# Reshaping a helical minibinder against UreE

The target was the urease accessory protein UreE from Halobacteriales, possibly a single domain of it.

Target sequence: MSERVPSDHDAVDTHRVPVEAIGRTGRPRVVLPDEIDLQDGDIVTLALDGDGYEARVETSLDGDRTVTHVADNRRLARERDGENRLTEWVAGADVAVGGSAHLDVVTEGHQYGLRTPGKRVVYTATDAPDSSLSDIASDLDG

Starting design: SQEEQTRAIIDALKVLVALPSDGDRLRQQFIVAVEFLQKLLAERDYEKIRAYVEKGLPYVLFESGGDAHFLRAAEKMREFLN

Modelled complex:
Amino acid sequence: MSERVPSDHDAVDTHRVPVEAIGRTGRPRVVLPDEIDLQDGDIVTLALDGDGYEARVETSLDGDRTVTHVADNRRLARERDGENRLTEWVAGADVAVGGSAHLDVVTEGHQYGLRTPGKRVVYTATDAPDSSLSDIASDLDG
Amino acid sequence: SQEEQTRAIIDALKVLVALPSDGDRLRQQFIVAVEFLQKLLAERDYEKIRAYVEKGLPYVLFESGGDAHFLRAAEKMREFLN
């Protein structure tokens, strides 16, 4: 079901999240708060100031769950391939490395948004498909 | 014919199985789909093929993100459902 949900809607939980630089290249990293129930390897839809992309959740050496690569589609996010939209977003937005951004929970487990502080965005809430191809096969076979 | 359309779907999904990927989960989904459709085609169970294609099309579109190989598989699935 597609619904338009503003970032300041009561149903949207918002967290402040650190935006860090890693390594000699200064590659940006967003650290997910403990309240976000995502696991290493999860792929989620992640909007950057309202523009929709896909992100893979990873665990840092320190045990933090982080996002370091944001891609145009789920295959690229899984492969950590293609243009890194997180790097572009940090460079083009008023998001200082060492500062913070807002993380909106649009659909828990599936759809999130990052936005610069002070910006309001409107999301189009979407659901993941209910069933995988394996699940459908099992249901029809059983 | 429904047989020809089913074979076209199977062929398109086999392309997805063969794509380079670092993830086994997605490849396994397409392997299961190919094997299940081949089984149903051998049984000539077009009612189940239609149900499977109808329920599976959203998954293929969701995972595609605009990838041409995924969209081609979705195209063949839509042609069957027409």

All structures and binding effects described here came from computational prediction, not from experiments at the bench.

The 82-residue binder met the target mainly through its second and third helices. Its Phe30, Ala33, Phe36, Tyr52 and Tyr59 gathered around the target helix carrying Leu133, Ile136, Ala137 and Leu140. Nearby, binder Asp22, Glu63 and Asp67 formed salt bridges with target Arg56, Arg74 and Arg75, respectively. Each variant was built on, and compared with, the best design so far, called the baseline.

## 1. Ala8→Glu

Predicted affinity was essentially unchanged by Ala8→Glu. This position in the binder's first helix made no lasting target contact with either side chain, so the new charge apparently had nothing to act on.

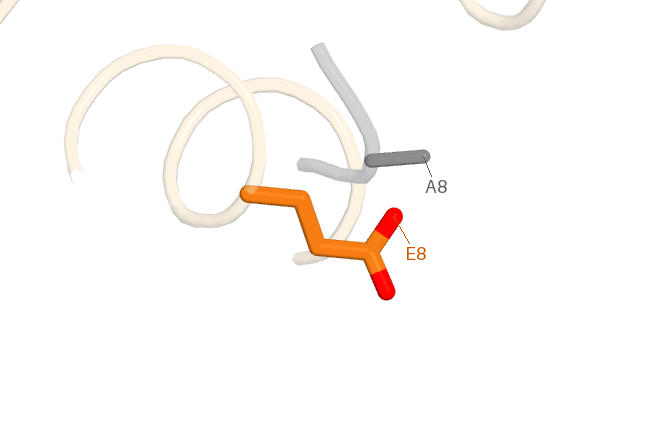
Ala8→Glu, with no target residue near enough to draw; close-ups show the old side chain in gray, the new in orange and target residues in blue. In every panel, a dashed line is a polar contact in that particular model; the text goes by what most predictions agree on, which may be fewer bonds.

## 2. Ala33→Glu

Ala33→Glu made predicted affinity fall sharply. The alanine, in helix 2, had rested against target Leu133, and the variant could not be docked reliably. A larger, charged group was probably hard to accommodate against that hydrophobic side chain.

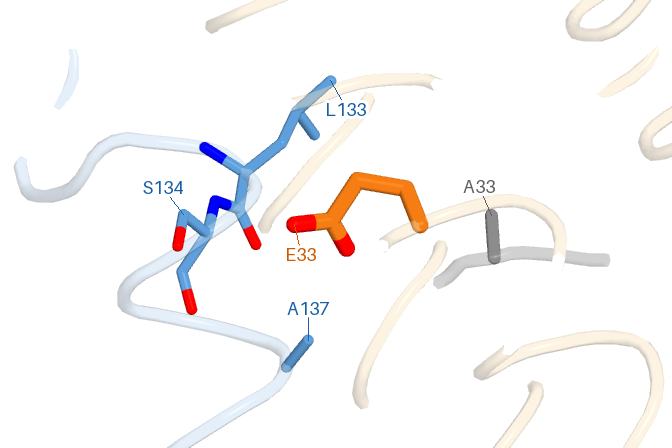
Ala33→Glu beside target Leu133, Ser134 and Ala137.

## 3. Tyr52→Phe

With Tyr52→Phe, predicted affinity held about level. This helix 3 residue lost its hydrogen bond to the backbone of target Leu133 but still packed against Leu133, Ile136, Ala137 and Leu140. The hydroxyl seemed dispensable while the ring remained.

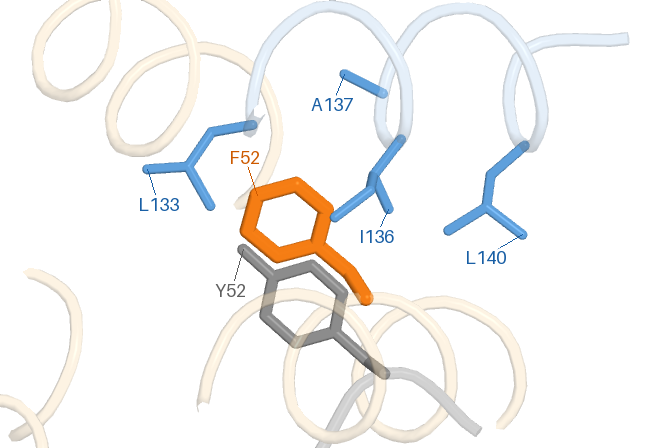
Tyr52→Phe among target Leu133, Ile136, Ala137 and Leu140.

## 4. Leu26→Gln

Leu26→Gln left predicted affinity about where it was. The leucine, in helix 2, had leaned on target Arg78, whereas glutamine only grazed Arg74. The leucine's packing therefore appeared to contribute little overall.

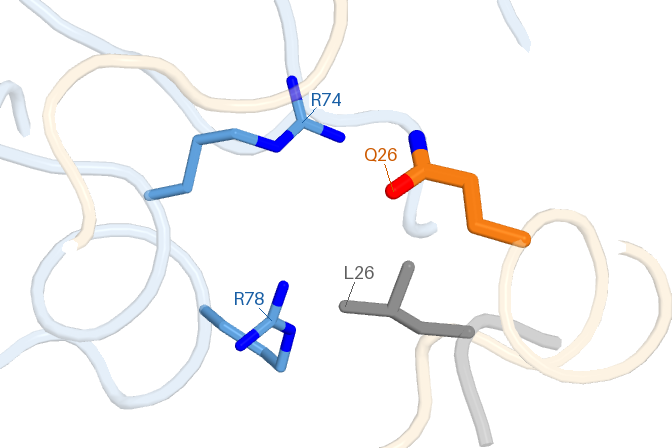
Leu26→Gln near target Arg74 and Arg78.

## 5. Gln29→His

Gln29→His made no appreciable difference to predicted affinity. From helix 2, glutamine had hydrogen-bonded to target Ser132, Ser134 and the backbone of Leu133 and Ser134. Histidine kept a bond to Ser134 and packed against Ser132, while binder Glu63 gained packing on target Arg74. The full network seemed unnecessary, and the starting design remained the baseline.

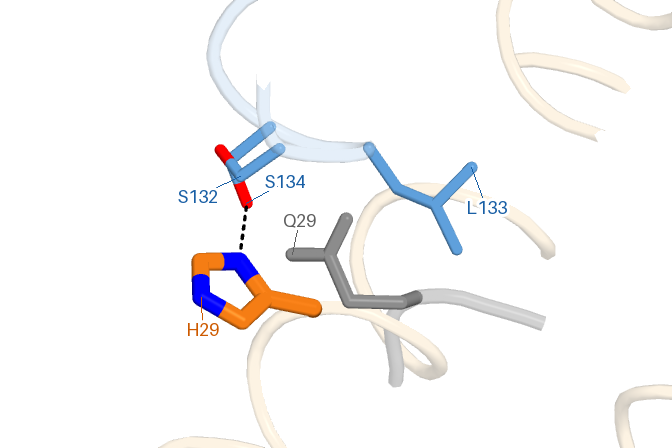
Gln29→His beside target Ser132, Leu133 and Ser134.

## 6. Leu26→Gly

Predicted affinity rose with Leu26→Gly, which became the baseline. Glycine only brushed target Arg75 and Arg78, but the binder shifted. Its Leu16 gained a backbone hydrogen bond to Arg75, and its Pro58 settled against target Pro129. In exchange, binder Arg27 approached the like-charged Arg75, and Gln29 lost its bond to target Ser132. Removing the side chain probably made room for a better overall fit, which glutamine had not done.

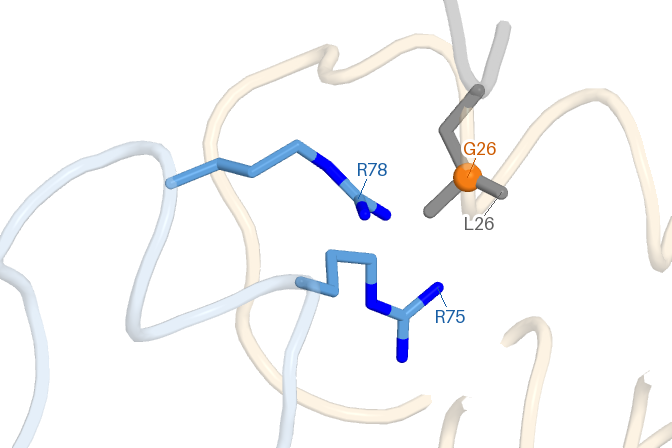
Leu26→Gly near target Arg75 and Arg78.

## 7. Gly56→Ala

Gly56→Ala caused predicted affinity to fall. Both residues made only glancing contact from helix 3 with target Leu133 and Ile136, so the contacts did not explain the loss. There may have been little room for even a methyl group.

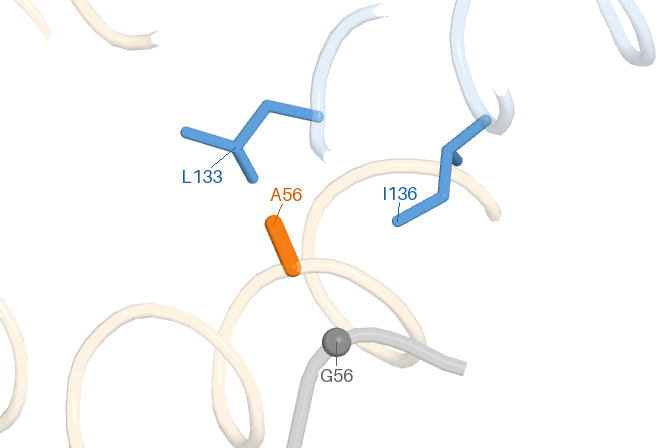
Gly56→Ala near target Leu133 and Ile136.

## 8. Phe62→Leu

A large fall in predicted affinity followed Phe62→Leu. The helix 3 ring had lain against target Arg74, Ala128 and Pro129, and leucine no longer reached Ala128. Binder Tyr59 also left Pro129, while binder Gly65 and Gly66 lost backbone hydrogen bonds to target Glu54 and Gly52. The broad ring probably held this whole region in place.

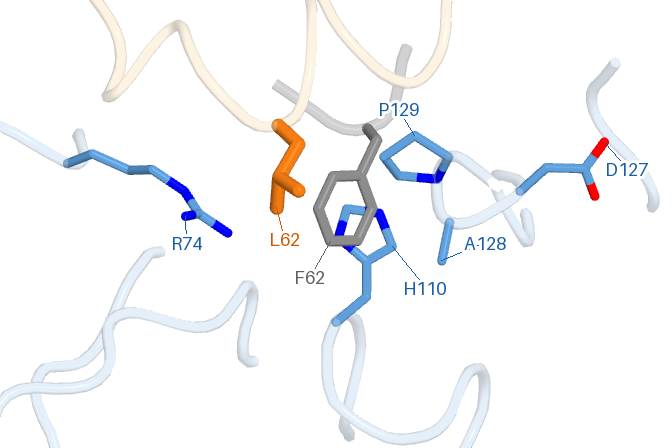
Phe62→Leu with target Arg74, Ala128 and Pro129.

## 9. Glu63→Gln

Predicted affinity fell with Glu63→Gln. In the baseline, this helix 3 glutamate formed a salt bridge with target Arg78, and both packed and shared a backbone hydrogen bond with Arg74. Glutamine made only a backbone hydrogen bond to Arg78. The binder moved, losing its Leu16 and Pro58 contacts, and new ones, including a salt bridge from its Arg25 to target Asp42, did not compensate. A negative charge seemed to suit these arginines.

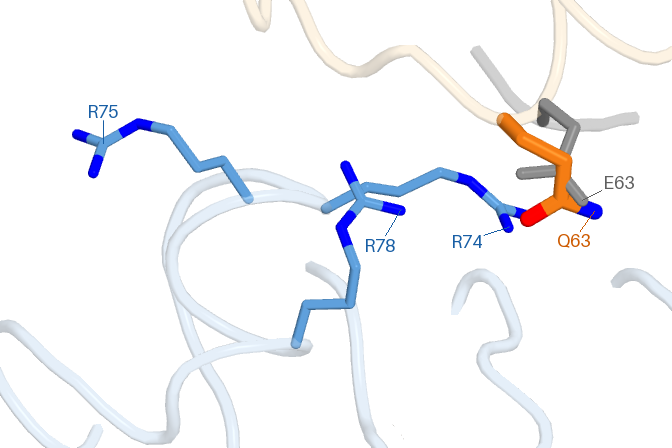
Glu63→Gln near target Arg74, Arg75 and Arg78.

## 10. Phe30→Trp

Phe30→Trp brought a steep fall in predicted affinity. Phenylalanine had packed from helix 2 against target Leu133, but with tryptophan no convincing binding mode emerged. The larger ring system may not have fitted.

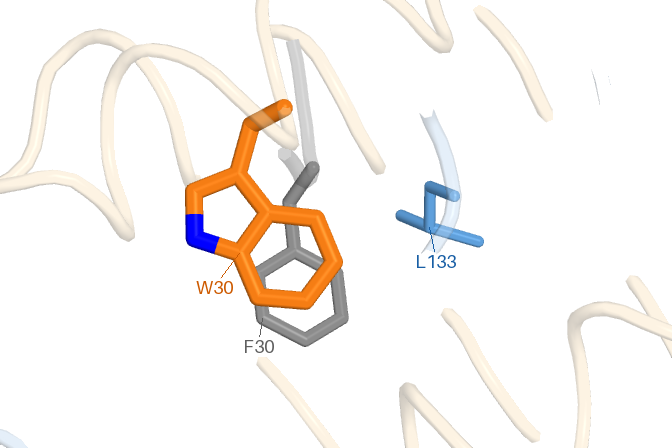
Phe30→Trp beside target Leu133.

## 11. Asp67→Lys

Predicted affinity fell heavily on introducing Asp67→Lys. This loop aspartate had hydrogen-bonded to target Asn73 and packed against Asp72 despite their shared charge. Lysine found no stable partner, and the binder shifted, losing the backbone bonds from its Leu16 and Glu63 to target Arg75 and Arg74. A long, positive side chain probably suited this arginine-rich neighborhood poorly.

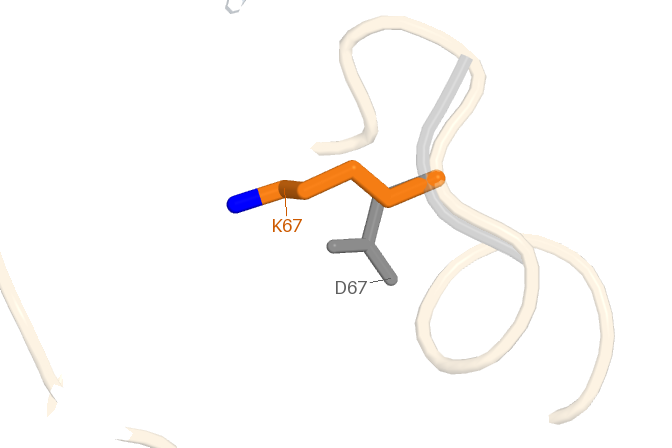
Asp67→Lys, with the old binder laid onto the new pose and no target residue close enough to draw.

## 12. Gly26→Glu

With Gly26→Glu, predicted affinity fell markedly. Glutamate packed against target Arg78 and formed a salt bridge with it, but the Leu16 and Pro58 contacts that the binder had gained with glycine disappeared. As with leucine and glutamine, a long side chain here seemed to obstruct the better fit, and an ion pair did not repay the cost.

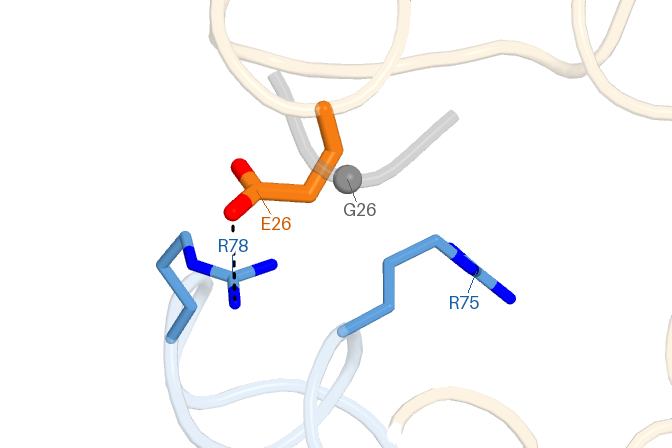
Gly26→Glu near target Arg75 and Arg78.

## 13. Phe30→Leu

Phe30→Leu led to a fall in predicted affinity. Where the ring had packed against target Leu133, leucine only skimmed Leu133 and Arg75, although binder Gln29 regained its bond to target Ser132. Taken with tryptophan, this suggested a space sized for phenylalanine.

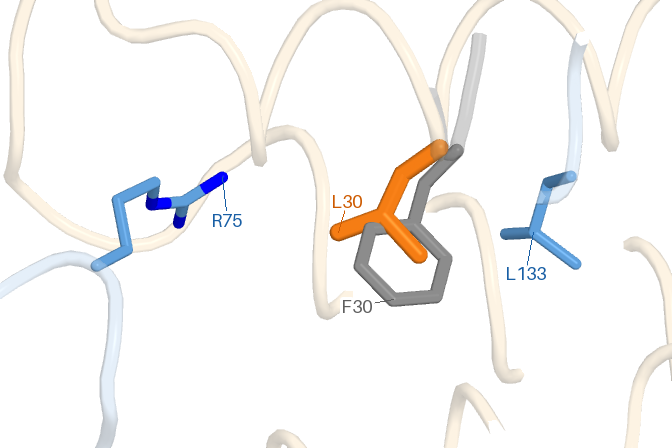
Phe30→Leu with target Arg75 and Leu133.

## 14. Pro58→Phe

For Pro58→Phe, predicted affinity fell a long way. The helix 3 proline had sat against target Pro129, and the variant had no dependable placement on the target. The bulky ring may have crowded that loop, or losing proline may have reshaped the binder's helix.

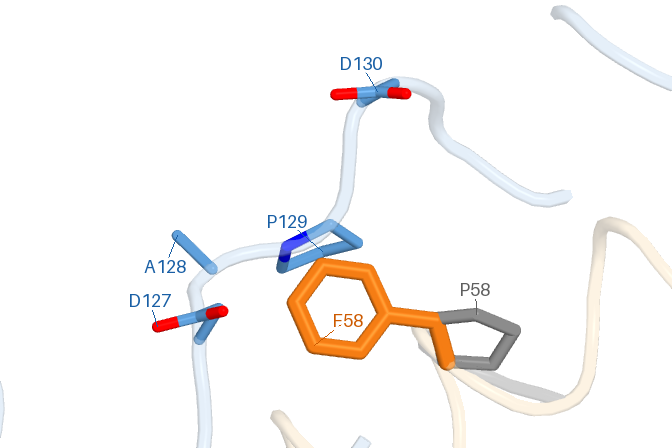
Pro58→Phe laid onto the earlier design's pose, near target Asp127, Ala128, Pro129 and Asp130.

## 15. Gly65→Ala

Gly65→Ala produced a large fall in predicted affinity. This loop residue traded its backbone hydrogen bond to target Glu54 for simple packing, and binder Glu63 and Gly66 lost their backbone bonds to target Arg74 and Gly52. The loop probably needed a conformation or a close approach that glycine allowed.

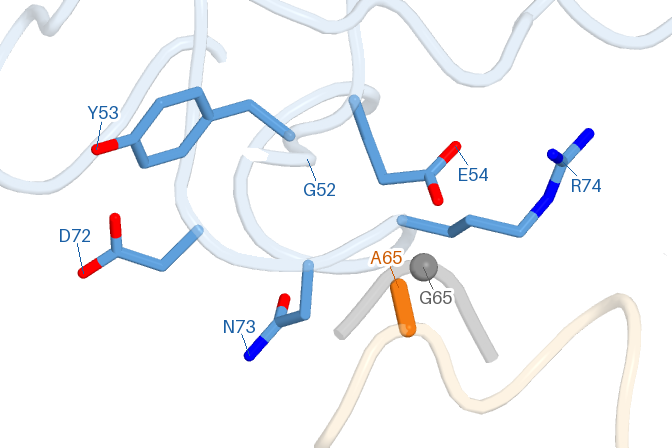
Gly65→Ala near target Gly52, Glu54 and Arg74.

## 16. Tyr59→Phe

Predicted affinity fell after Tyr59→Phe. Both rings packed from helix 3 against target Pro129, Ser132 and Leu133, so the contacts left the result unexplained. Unlike at binder position 52, the hydroxyl seemed to matter.

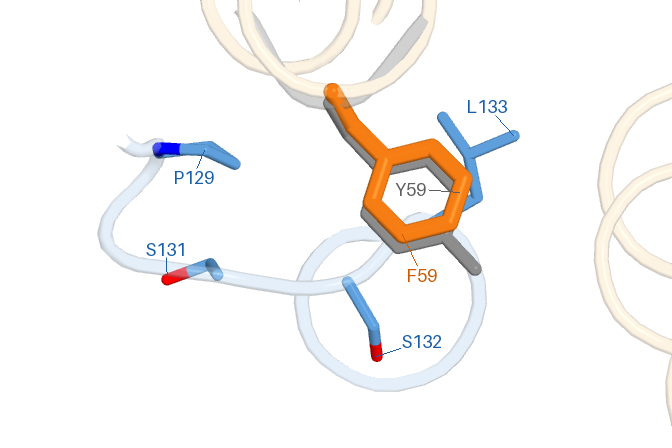
Tyr59→Phe beside target Pro129, Ser132 and Leu133.

## 17. Asp22→Val

Asp22→Val made predicted affinity rise substantially, and the variant became the baseline. This loop aspartate had originally paired with target Arg56, but in the Gly26 design it lay near the target's acidic Glu79 and Asp81. Valine removed that like-charge pairing and only lightly touched Arg78.

The binder moved again. Its Ser21 gained a backbone hydrogen bond to target Arg56 and packing against Arg78, and its Arg25 formed a salt bridge with target Asp37. The Leu16 and Pro58 contacts were lost, but binder Arg27 also drew away from target Arg75. The gain probably came from relieved repulsion and the new fit more than from valine's own contact.

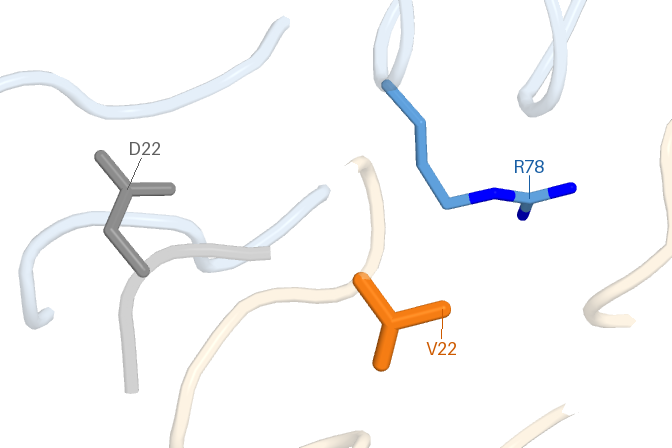
Asp22→Val near target Arg78, with the old binder laid onto the new pose.

## 18. Phe70→Leu

Predicted affinity fell steeply with Phe70→Leu. The helix 4 ring had packed against target Arg78, which leucine hardly reached, and binder Ser21 lost its backbone bond to target Arg56. An aromatic face can stack against arginine, which may explain why leucine was a poor replacement.

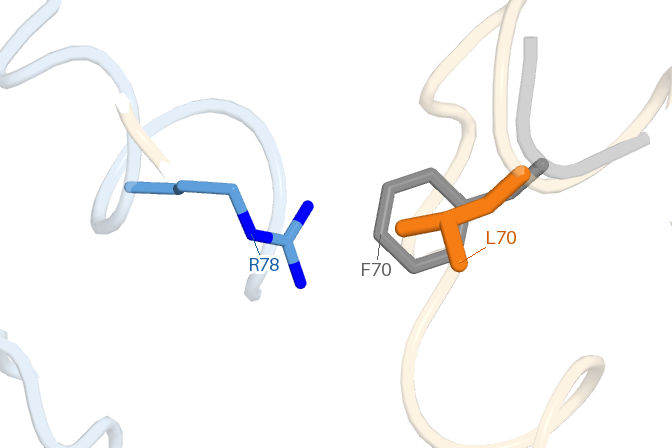
Phe70→Leu beside target Arg78.

## The resulting design

The best design was variant 17, carrying Asp22→Val + Leu26→Gly. Its predicted affinity was far above that of the start, and its interface was modelled with confidence.

Final sequence: SQEEQTRAIIDALKVLVALPSVGDRGRQQFIVAVEFLQKLLAERDYEKIRAYVEKGLPYVLFESGGDAHFLRAAEKMREFLN

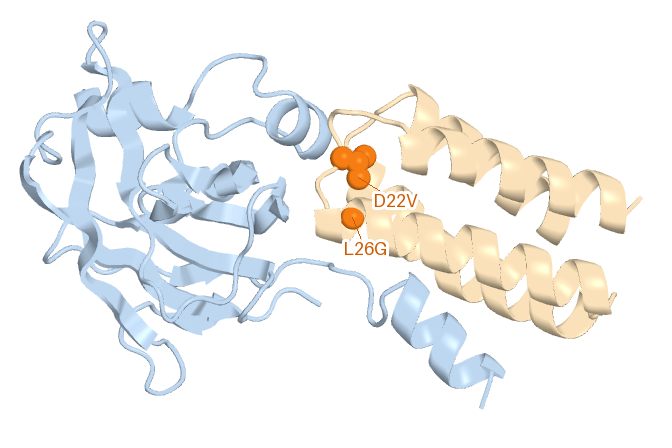
The whole final complex, with the target in pale blue, the binder in pale orange and the substituted positions, Val22 and Gly26, as orange spheres.

## What this target wants from a binder

The predictions favored closely fitted hydrophobic packing around target Leu133, Ile136, Ala137 and Leu140. On the binder, that meant phenylalanine at 30, alanine at 33, glycine at 56, tyrosine at 59 and either tyrosine or phenylalanine at 52. Position 29 accepted glutamine or histidine beside the target's serines. Binder Phe36 and the salt bridge from Lys39 to target Asp141 persisted but were never varied.

Around target Pro129, Arg74 and Arg78, the predictions favored aromatic rings at binder 62 and 70 and glutamate at 63, along with Pro58, Gly65 and Asp67. Glycine at 26 and valine at 22 appeared to help by letting the binder reseat itself, ultimately bringing its Arg25 to target Asp37 and Asp42.

The predictions argued against extra bulk at binder 26, 30, 33, 56, 58 and 65, against leucine in place of the phenylalanines at 30, 62 and 70, and against lysine at 67. Acidic residues needed careful placement, since target Glu79 and Asp81 lay right beside the arginines and even a new salt bridge could accompany a poorer predicted fit.